# A minibinder on the sheet edge of a 2'-5' RNA ligase

The binder covers a surface where the edge of a β-sheet runs beside an α-helix on its target, the 2'-5' RNA ligase from Candidatus Berkelbacteria.

Target sequence: MRYLIAITLPQGLSANYSKIQKRYKSKNWNIALPPHITLIPPAKLTSNFKALSEALKKRAKDFERFKIDIVGVGQFANTGNTIFAQVAKSDDLLSLQQLVIKSIEGHLKIMKDYPKQYRPHITLSNDLTADEAQEKFLGIEKSISDQQFIVDKISLFRKGDSDRNYKKIADFALGEK

Starting minibinder, 77 residues: MDRVRRRAYRIFYFLQDLFREFPDLRVDVFKLNRRGGRYIVYIEFNADGKRYELLIRLVEDERGRIEIRARIRELRQ

This is the structural model for those sequences.
Amino acid sequence: MRYLIAITLPQGLSANYSKIQKRYKSKNWNIALPPHITLIPPAKLTSNFKALSEALKKRAKDFERFKIDIVGVGQFANTGNTIFAQVAKSDDLLSLQQLVIKSIEGHLKIMKDYPKQYRPHITLSNDLTADEAQEKFLGIEKSISDQQFIVDKISLFRKGDSDRNYKKIADFALGEK
Amino acid sequence: MDRVRRRAYRIFYFLQDLFREFPDLRVDVFKLNRRGGRYIVYIEFNADGKRYELLIRLVEDERGRIEIRARIRELRQ
């Protein structure tokens, strides 16, 4: 069992980004999640679901919803040459990520050494060779316009060891103001 | 077709090819951003145990000429 916590996109934007992902996927990339911004990378549960859910719900309720801006396209120079929609720097987003890190203490243990620098992004294509990434980058960049949306919830996803895809198992609403 | 965009793409691809030839310049990320009619080509990379950013700004002036400004700076933790 693996758990992941993310911000999902509003329905219309999510549908558009899903189309981009499908159009530009490599043969080897399994699209295991809807378009999202990762807050907590894959992790193992060390407590129980009820305790984890209560911790997340309690802290999310007190975090005021905020705006995210999508402002271009980038490519990580990693093994998969990930192409992503760039999320503009946001103190609110960084604070939310830190709040969620705090909330999962004693409940989730992150499975791999993930970079300590949080680089929020929305993956549009992955598991690409360098040449494939060069070929696809232009088309992906042309498909993305400046976009914004309100973050009003965080989502918990779970994937069984034999499953290909994550399933959303809970949403935790952020506070209104 | 937007002339500034085409130039930004050419620079972006040129830099990708260039950094591939010099693996001691380990790249973390390439970005192409638009801002107020400007294009920004951006690279974070590592050399000699230090992190750097290369930023190249492209903008078209009133005469239709493309102005290019570039900087490199060291990034801190």

The target's edge strand, V71 to F76, leads into a loop at A77, with F84, Q86 and the loop residues Q117 and R119 nearby. Its helix presents Q134, F137, L138, E141 and K142. Strand 1 of the binder pairs with the edge through backbone hydrogen bonds, from D28, F30 and L32 to target A77, Q75 and V73 respectively, while binder helix 1 lies against the target helix.

All structures and effects described here come from computer predictions assessed at the interface, and none has been measured. Each trial edits the current lead, which is initially the starting design.

## The paired strand and its neighbouring helix

Trial 1 combines V29A in strand 1 with R51L in strand 3, and computed binding goes down. V29 rests on target F76 and F84, whereas the shorter alanine reaches only F76. Leucine at 51 removes a positive charge near target R119, but also gives up the hydrogen bond to target Q117. Either loss could matter, and several polar contacts from helix 1 disappear too.

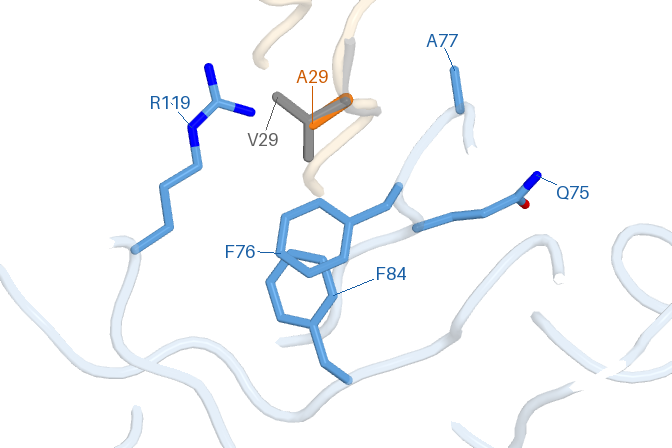
V29A near target F76 and F84, with the old side chain in gray, the new one in orange and target residues in blue. These views use one predicted model apiece and draw its polar contacts as dashes; some don't hold up in repeat predictions, and the text doesn't count them.

Trial 2, with Y9L and R20S in helix 1 and L32H in strand 1, is predicted to be strongly deleterious. The variant cannot be placed reliably on the target, so its contacts are unknown. In the current lead, Y9 touches target L138 and hydrogen bonds to E141, R20 forms a salt bridge with target D131, and L32 lies against target F137 and E141. A polar histidine may fit that last site poorly, but the three effects cannot be separated.

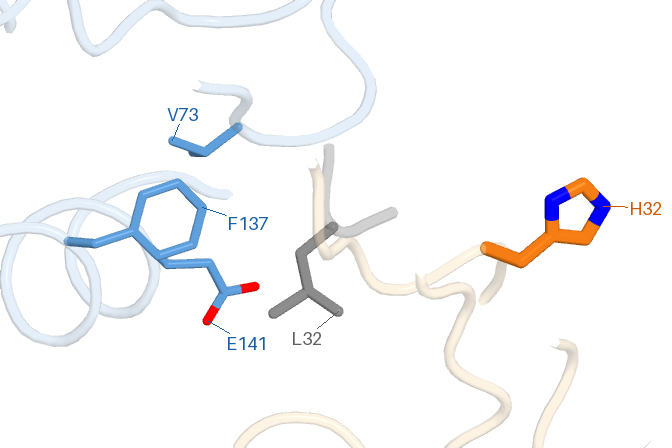
L32H overlaid on the earlier design's pose, beside target V73, F137 and E141.

In trial 3, Y9N and D17E in helix 1 join N33D in strand 1, and predicted affinity falls sharply. Asparagine at 9 still meets target L138 but no longer reaches E141. The hydrogen bonds from D17 to target Q134 and from N33 to target Q86 fade to glancing contacts. Binder R5 gains a salt bridge with target E141, apparently too little to compensate.

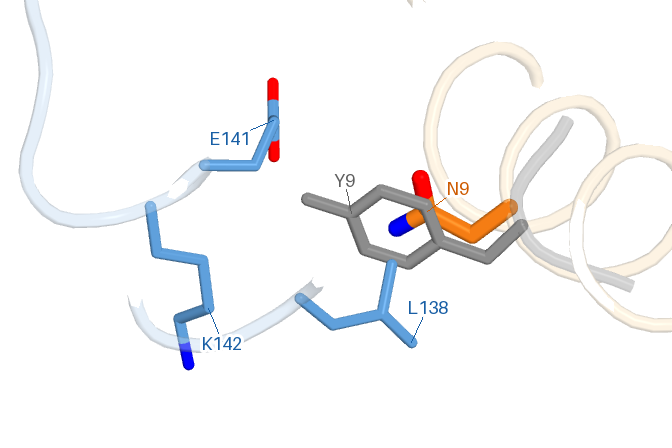
Y9N beside target L138, E141 and K142.

## The sheet face around target F84 and Q86

Trial 4 makes V29S and N33R in strand 1 and Y42R in strand 2, and scores below the current lead. Serine at 29 keeps target F76 and lets go of F84. The long R33 lies over target V71 and G72 and forms a salt bridge with D146, while R42, at a position with no stable contact before, only grazes target Q86. Helix 1 again sheds polar contacts, and no single edit can be blamed.

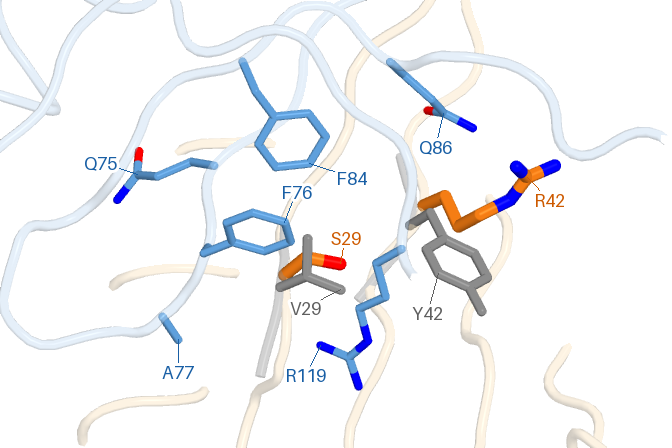
V29S and Y42R, with target F76, F84, Q86 and R119 nearby.

Y13S in helix 1 and K31Y in strand 1, tested in trial 5, are together predicted to be neutral. Y13 hydrogen bonds to the backbone of target Q134 and L138, and serine retains a bond to Q134. Tyrosine at 31 covers target F84 and Q86 as lysine does, though it misses G74. Partly preserved contacts may explain the even result, and the starting design stays in place.

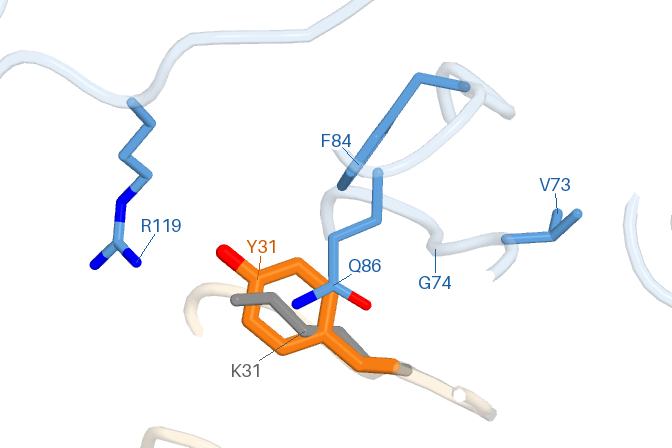
K31Y beside target G74, F84 and Q86.

Trial 6 pairs K31I with N33R and is predicted to boost binding. Isoleucine keeps contact with target G74 and Q86 but loses F84, and R33 trades the asparagine's hydrogen bond to target Q86 for contact with V71. Binder R5 also engages target E141 and K142. Isoleucine is β-branched and favors strands, so it may steady the paired edge, although neither edit is tested alone. The helix 1 polar contacts lost in trials 1 and 4 vanish here too, so they seem dispensable. Both edits enter the current lead.

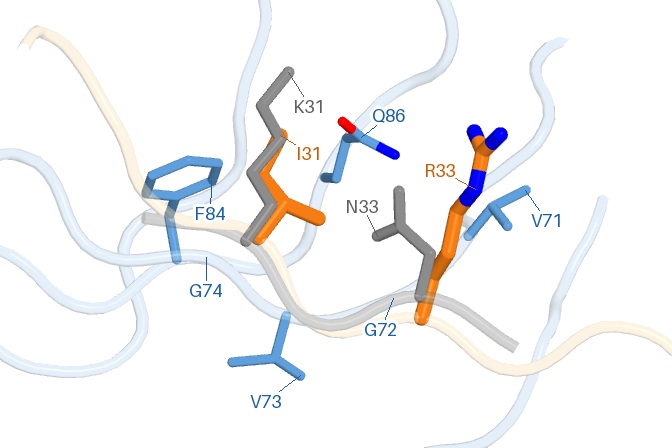
K31I and N33R along target V71 to G74, near F84 and Q86.

## Between the target's strand, helix and loops

With R5V in helix 1 and F30L in strand 1, trial 7 scores below the current lead. Valine exchanges the arginine's contacts with target E141 and K142 for nonpolar contact with F137 and L138. L30 keeps the backbone bond to target Q75 and touches F137. Elsewhere, binder D2 gains a salt bridge with target K142, while binder F12 leaves target F137. These mixed changes point to no clear cause.

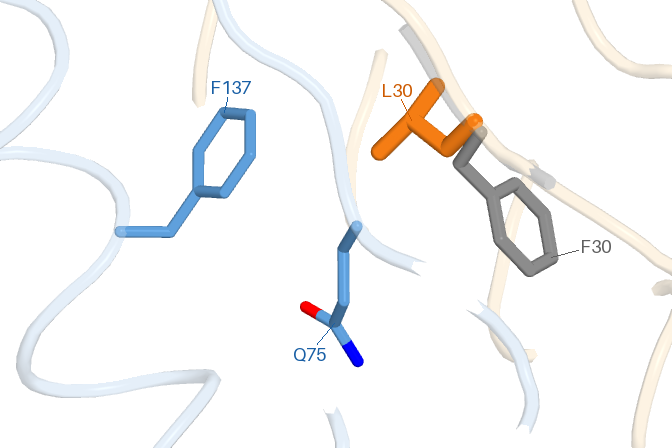
F30L with target Q75 and F137.

Trial 8 couples F30L with D2E in helix 1, and computed binding again goes down. Neither acid at position 2 holds a stable target contact, and the backbone bond from position 30 to target Q75 survives. The contacts do not explain the drop. F30L is common to trials 7 and 8, which suggests that the larger aromatic ring is useful, perhaps for supporting the binder's own fold.

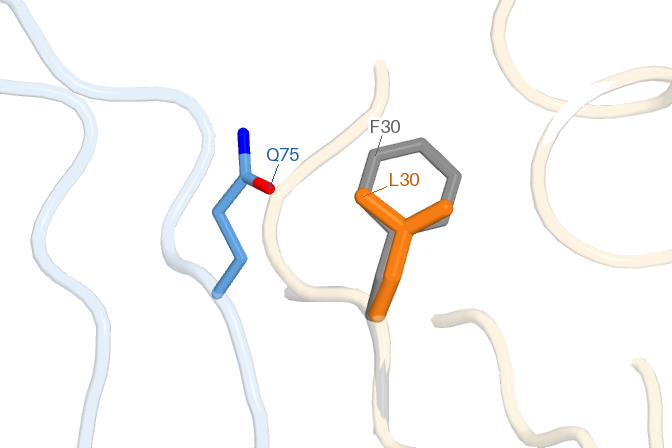
F30L opposite target Q75.

F30S and R51Y, in trial 9, are predicted to diminish binding greatly. The binder shifts on the target and position 30 loses its backbone bond to target Q75, with the serine instead touching F76 and hydrogen bonding to R119. Y51 leans on target K116 and Q117 without the arginine's hydrogen bond. A side-chain edit leaves the backbone's bonding groups intact, so the lost pairing may mean that a large residue at 30 helps hold the strand in position.

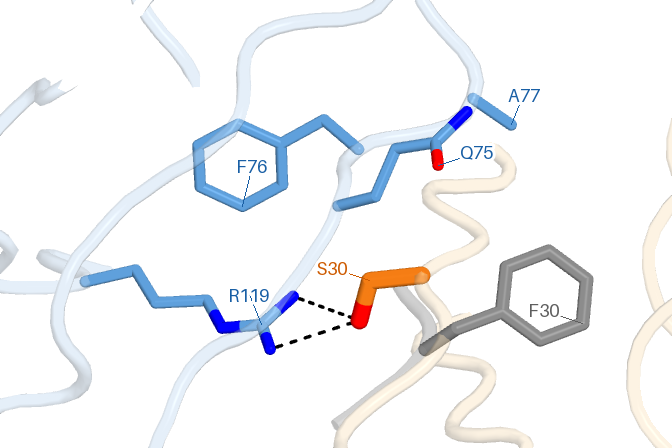
F30S among target Q75, F76, A77 and R119.

Trial 10 brings Y9F together with E44I in strand 2, and predicted affinity falls. Phenylalanine touches target F137 and L138 just as tyrosine does in the current lead. Isoleucine, however, cannot replace the salt bridge from E44 to target R119. That lost charge pair is the more visible explanation, though the missing tyrosine hydroxyl may also count.

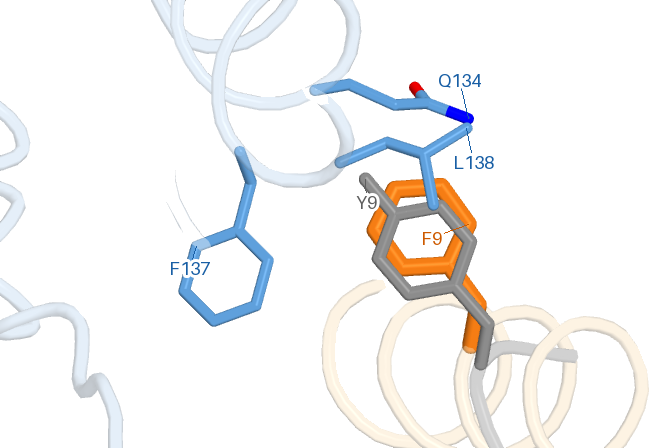
Y9F against target Q134, F137 and L138.

## Along binder helix 1

Trial 11 combines R5V and F19H in helix 1 with V29S, and is predicted to be beneficial. V5 settles on target F137 and L138, a natural nonpolar match. Binder D2 forms a salt bridge with target K142, and binder Y9 hydrogen bonds to target Q75. S29 retains target F76 but not F84, and position 19 has no lasting target contact before or after.

R5V and V29S each appear earlier in a lower-scoring variant, and trial 7 shows much the same helix contacts. Their effects may therefore depend on the accompanying edits, and F19H could act indirectly. All three are carried into the current lead.

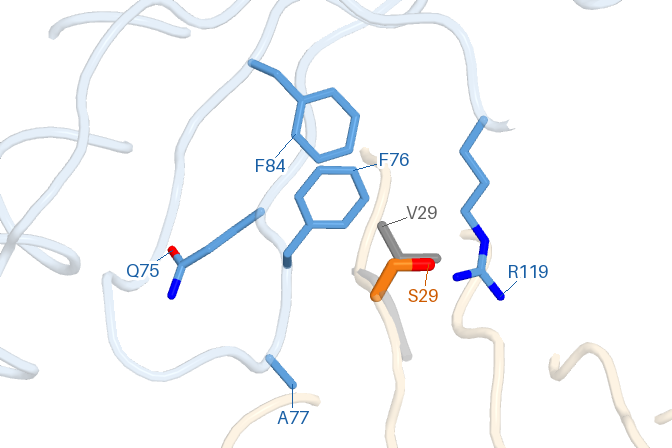
V29S near target F76, A77 and F84.

In trial 12, M1S at the N-terminus and Y13L in helix 1 make computed binding go up. Position 1 holds no stable target contact in either form. Y13, which by now rests on target A130 and hydrogen bonds to its backbone, gives way to a leucine that only brushes target Q134. Binder D2 adds contact with target L138. The contacts offer little explanation for the gain, although leucine favors helices and serine can cap their start. The current lead takes both edits.

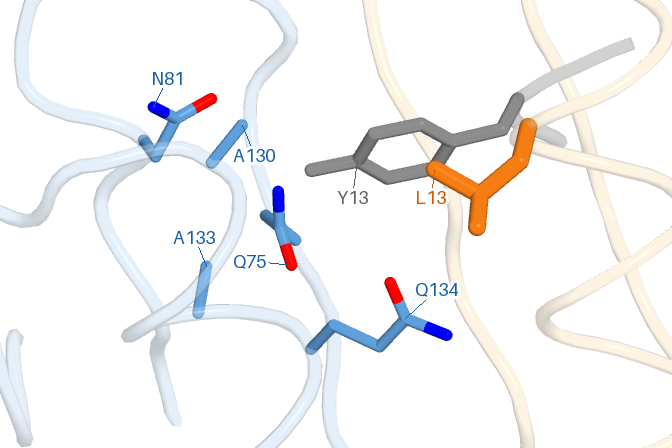
Y13L near target A130, A133 and Q134.

## The centre and rim of the interface

Trial 13 places V27M and L32K in strand 1, and is predicted to be strongly deleterious. M27 loses the valine's light touch on target A77. K32 gives up both the backbone bond to target V73 and the contact with E141, meeting Q86 instead. The binder moves and the original strand pairing breaks, with S29 replacing D28 opposite target A77. Lysine might seem a good partner for target E141, but no salt bridge forms. As with histidine in trial 2, a polar side chain may be unable to do leucine's packing job.

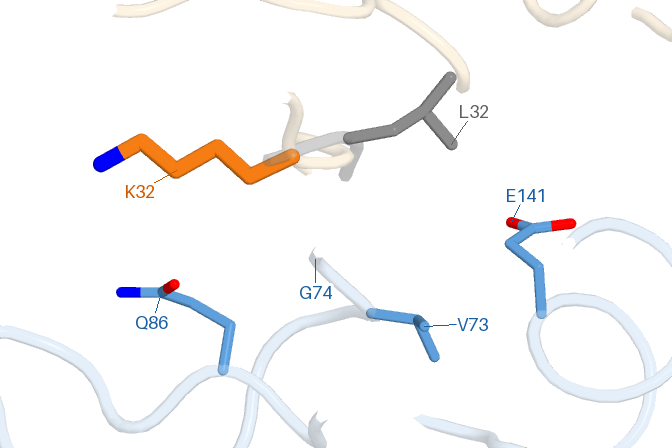
L32K with target V73, G74, Q86 and E141.

Predicted affinity holds about level in trial 14, which makes D2E and R20G in helix 1. Glutamate preserves the salt bridge with target K142 while its packing moves from L138 to K142. R20 no longer has a stable target contact to lose. Either acid seems adequate at position 2, and the current lead is unchanged.

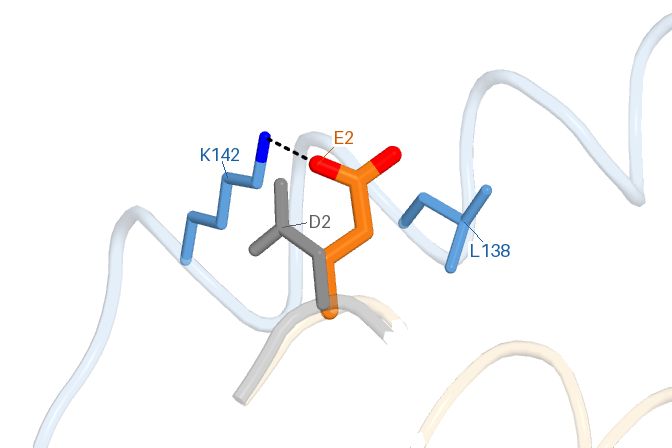
D2E beside target L138 and K142.

Trial 15, with R6Y and F12L in helix 1, scores far below the current lead. R6 only skims target L138, whereas F12 lies on target Q75 and A77, and neither replacement keeps a stable contact. Binder D2 also loses target L138 and K142, and V5 loses target F137. The ring at 12 may help seat the whole helix, though Y6 could also disturb it.

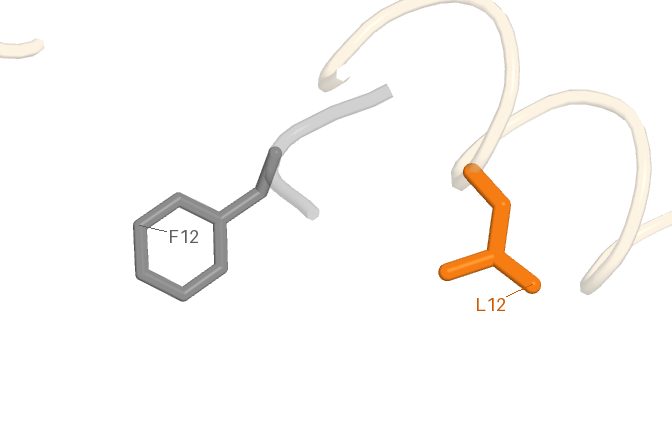
F12L with the old binder overlaid on the new pose, where no target residue is near enough to be drawn.

Computed binding goes down steeply in trial 16, which combines Q16F in helix 1 with F30N. No trustworthy pose emerges, so any explanation is tentative. In the current lead, Q16 is at the fringe of target A77, while F30 pairs with target Q75 and rests against F137. Asparagine is small, polar and a poor strand former, which fits the other results at 30, but the bulky F16 may contribute.

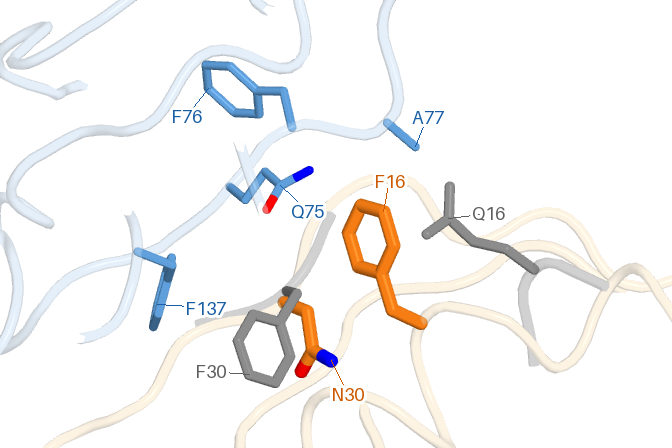
F30N and Q16F near target Q75, F76, A77 and F137.

Trial 17 tests I31H with I56M in strand 3, and is predicted to be neutral. I31 now touches target F84 and Q86, while histidine drops F84 and adds a hydrogen bond to Q86. Binder R33 gains a salt bridge with target D146, and position 56 makes no stable contact either way. Polar contacts plausibly offset the lost packing, and neither edit is kept.

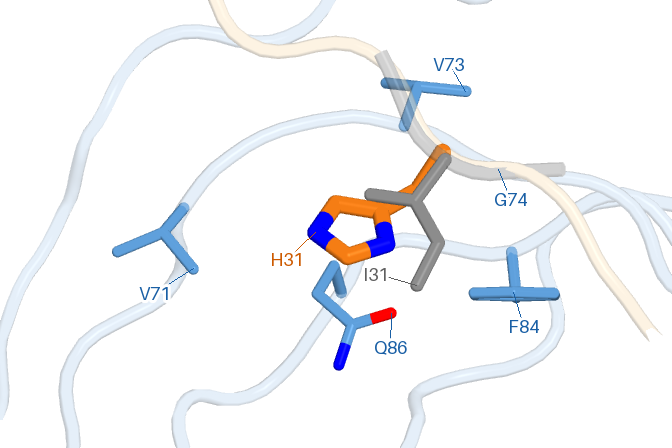
I31H beside target F84 and Q86.

## The whole interface

The best design is the one from trial 12, carrying M1S, R5V, Y13L, F19H, V29S, K31I and N33R. It scores far above the starting design, and its interface is predicted with confidence.

Final sequence: SDRVVRRAYRIFLFLQDLHREFPDLRVDSFILRRRGGRYIVYIEFNADGKRYELLIRLVEDERGRIEIRARIRELRQ

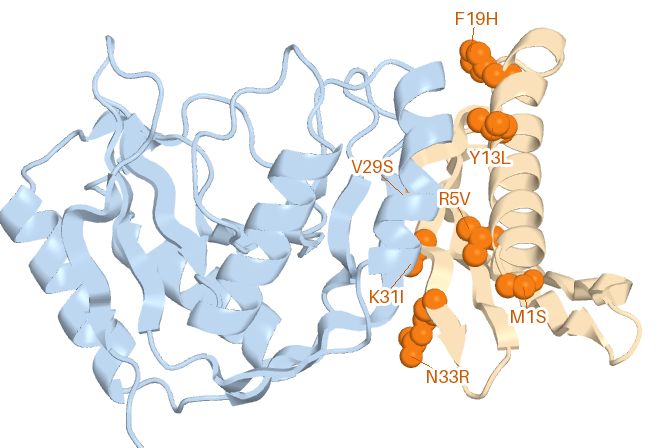
The final complex, with the target in pale blue, the binder in pale orange and side chains that differ from the start as orange spheres.

The predictions favor a binder strand whose backbone at 28, 30 and 32 pairs with target A77, Q75 and V73. Phenylalanine at 30 and leucine at 32 appear to support this pairing, since every variant replacing either scores lower. On the strand's other face, a small serine at 29 can suffice against target F76, position 31 tolerates varied side chains near F84 and Q86, and arginine at 33 reaches V71.

In helix 1, the favored design sets a nonpolar V5 on target F137 and L138, with the aromatic Y9 and F12 against target Q75 and its surroundings. Complementary charges line the rim: an acid at 2 for target K142, R34 for target E141 and E44 for target R119. Binder R51 touches target Q117, and neither variant removing it improves predicted binding, despite its closeness to the like-charged R119.

Because the edits come in groups, these preferences remain inferences. The predictions argue most strongly against polar residues at 30 or 32 and against losing the rings at 9 or 12, and more mildly against a nonpolar residue at 44.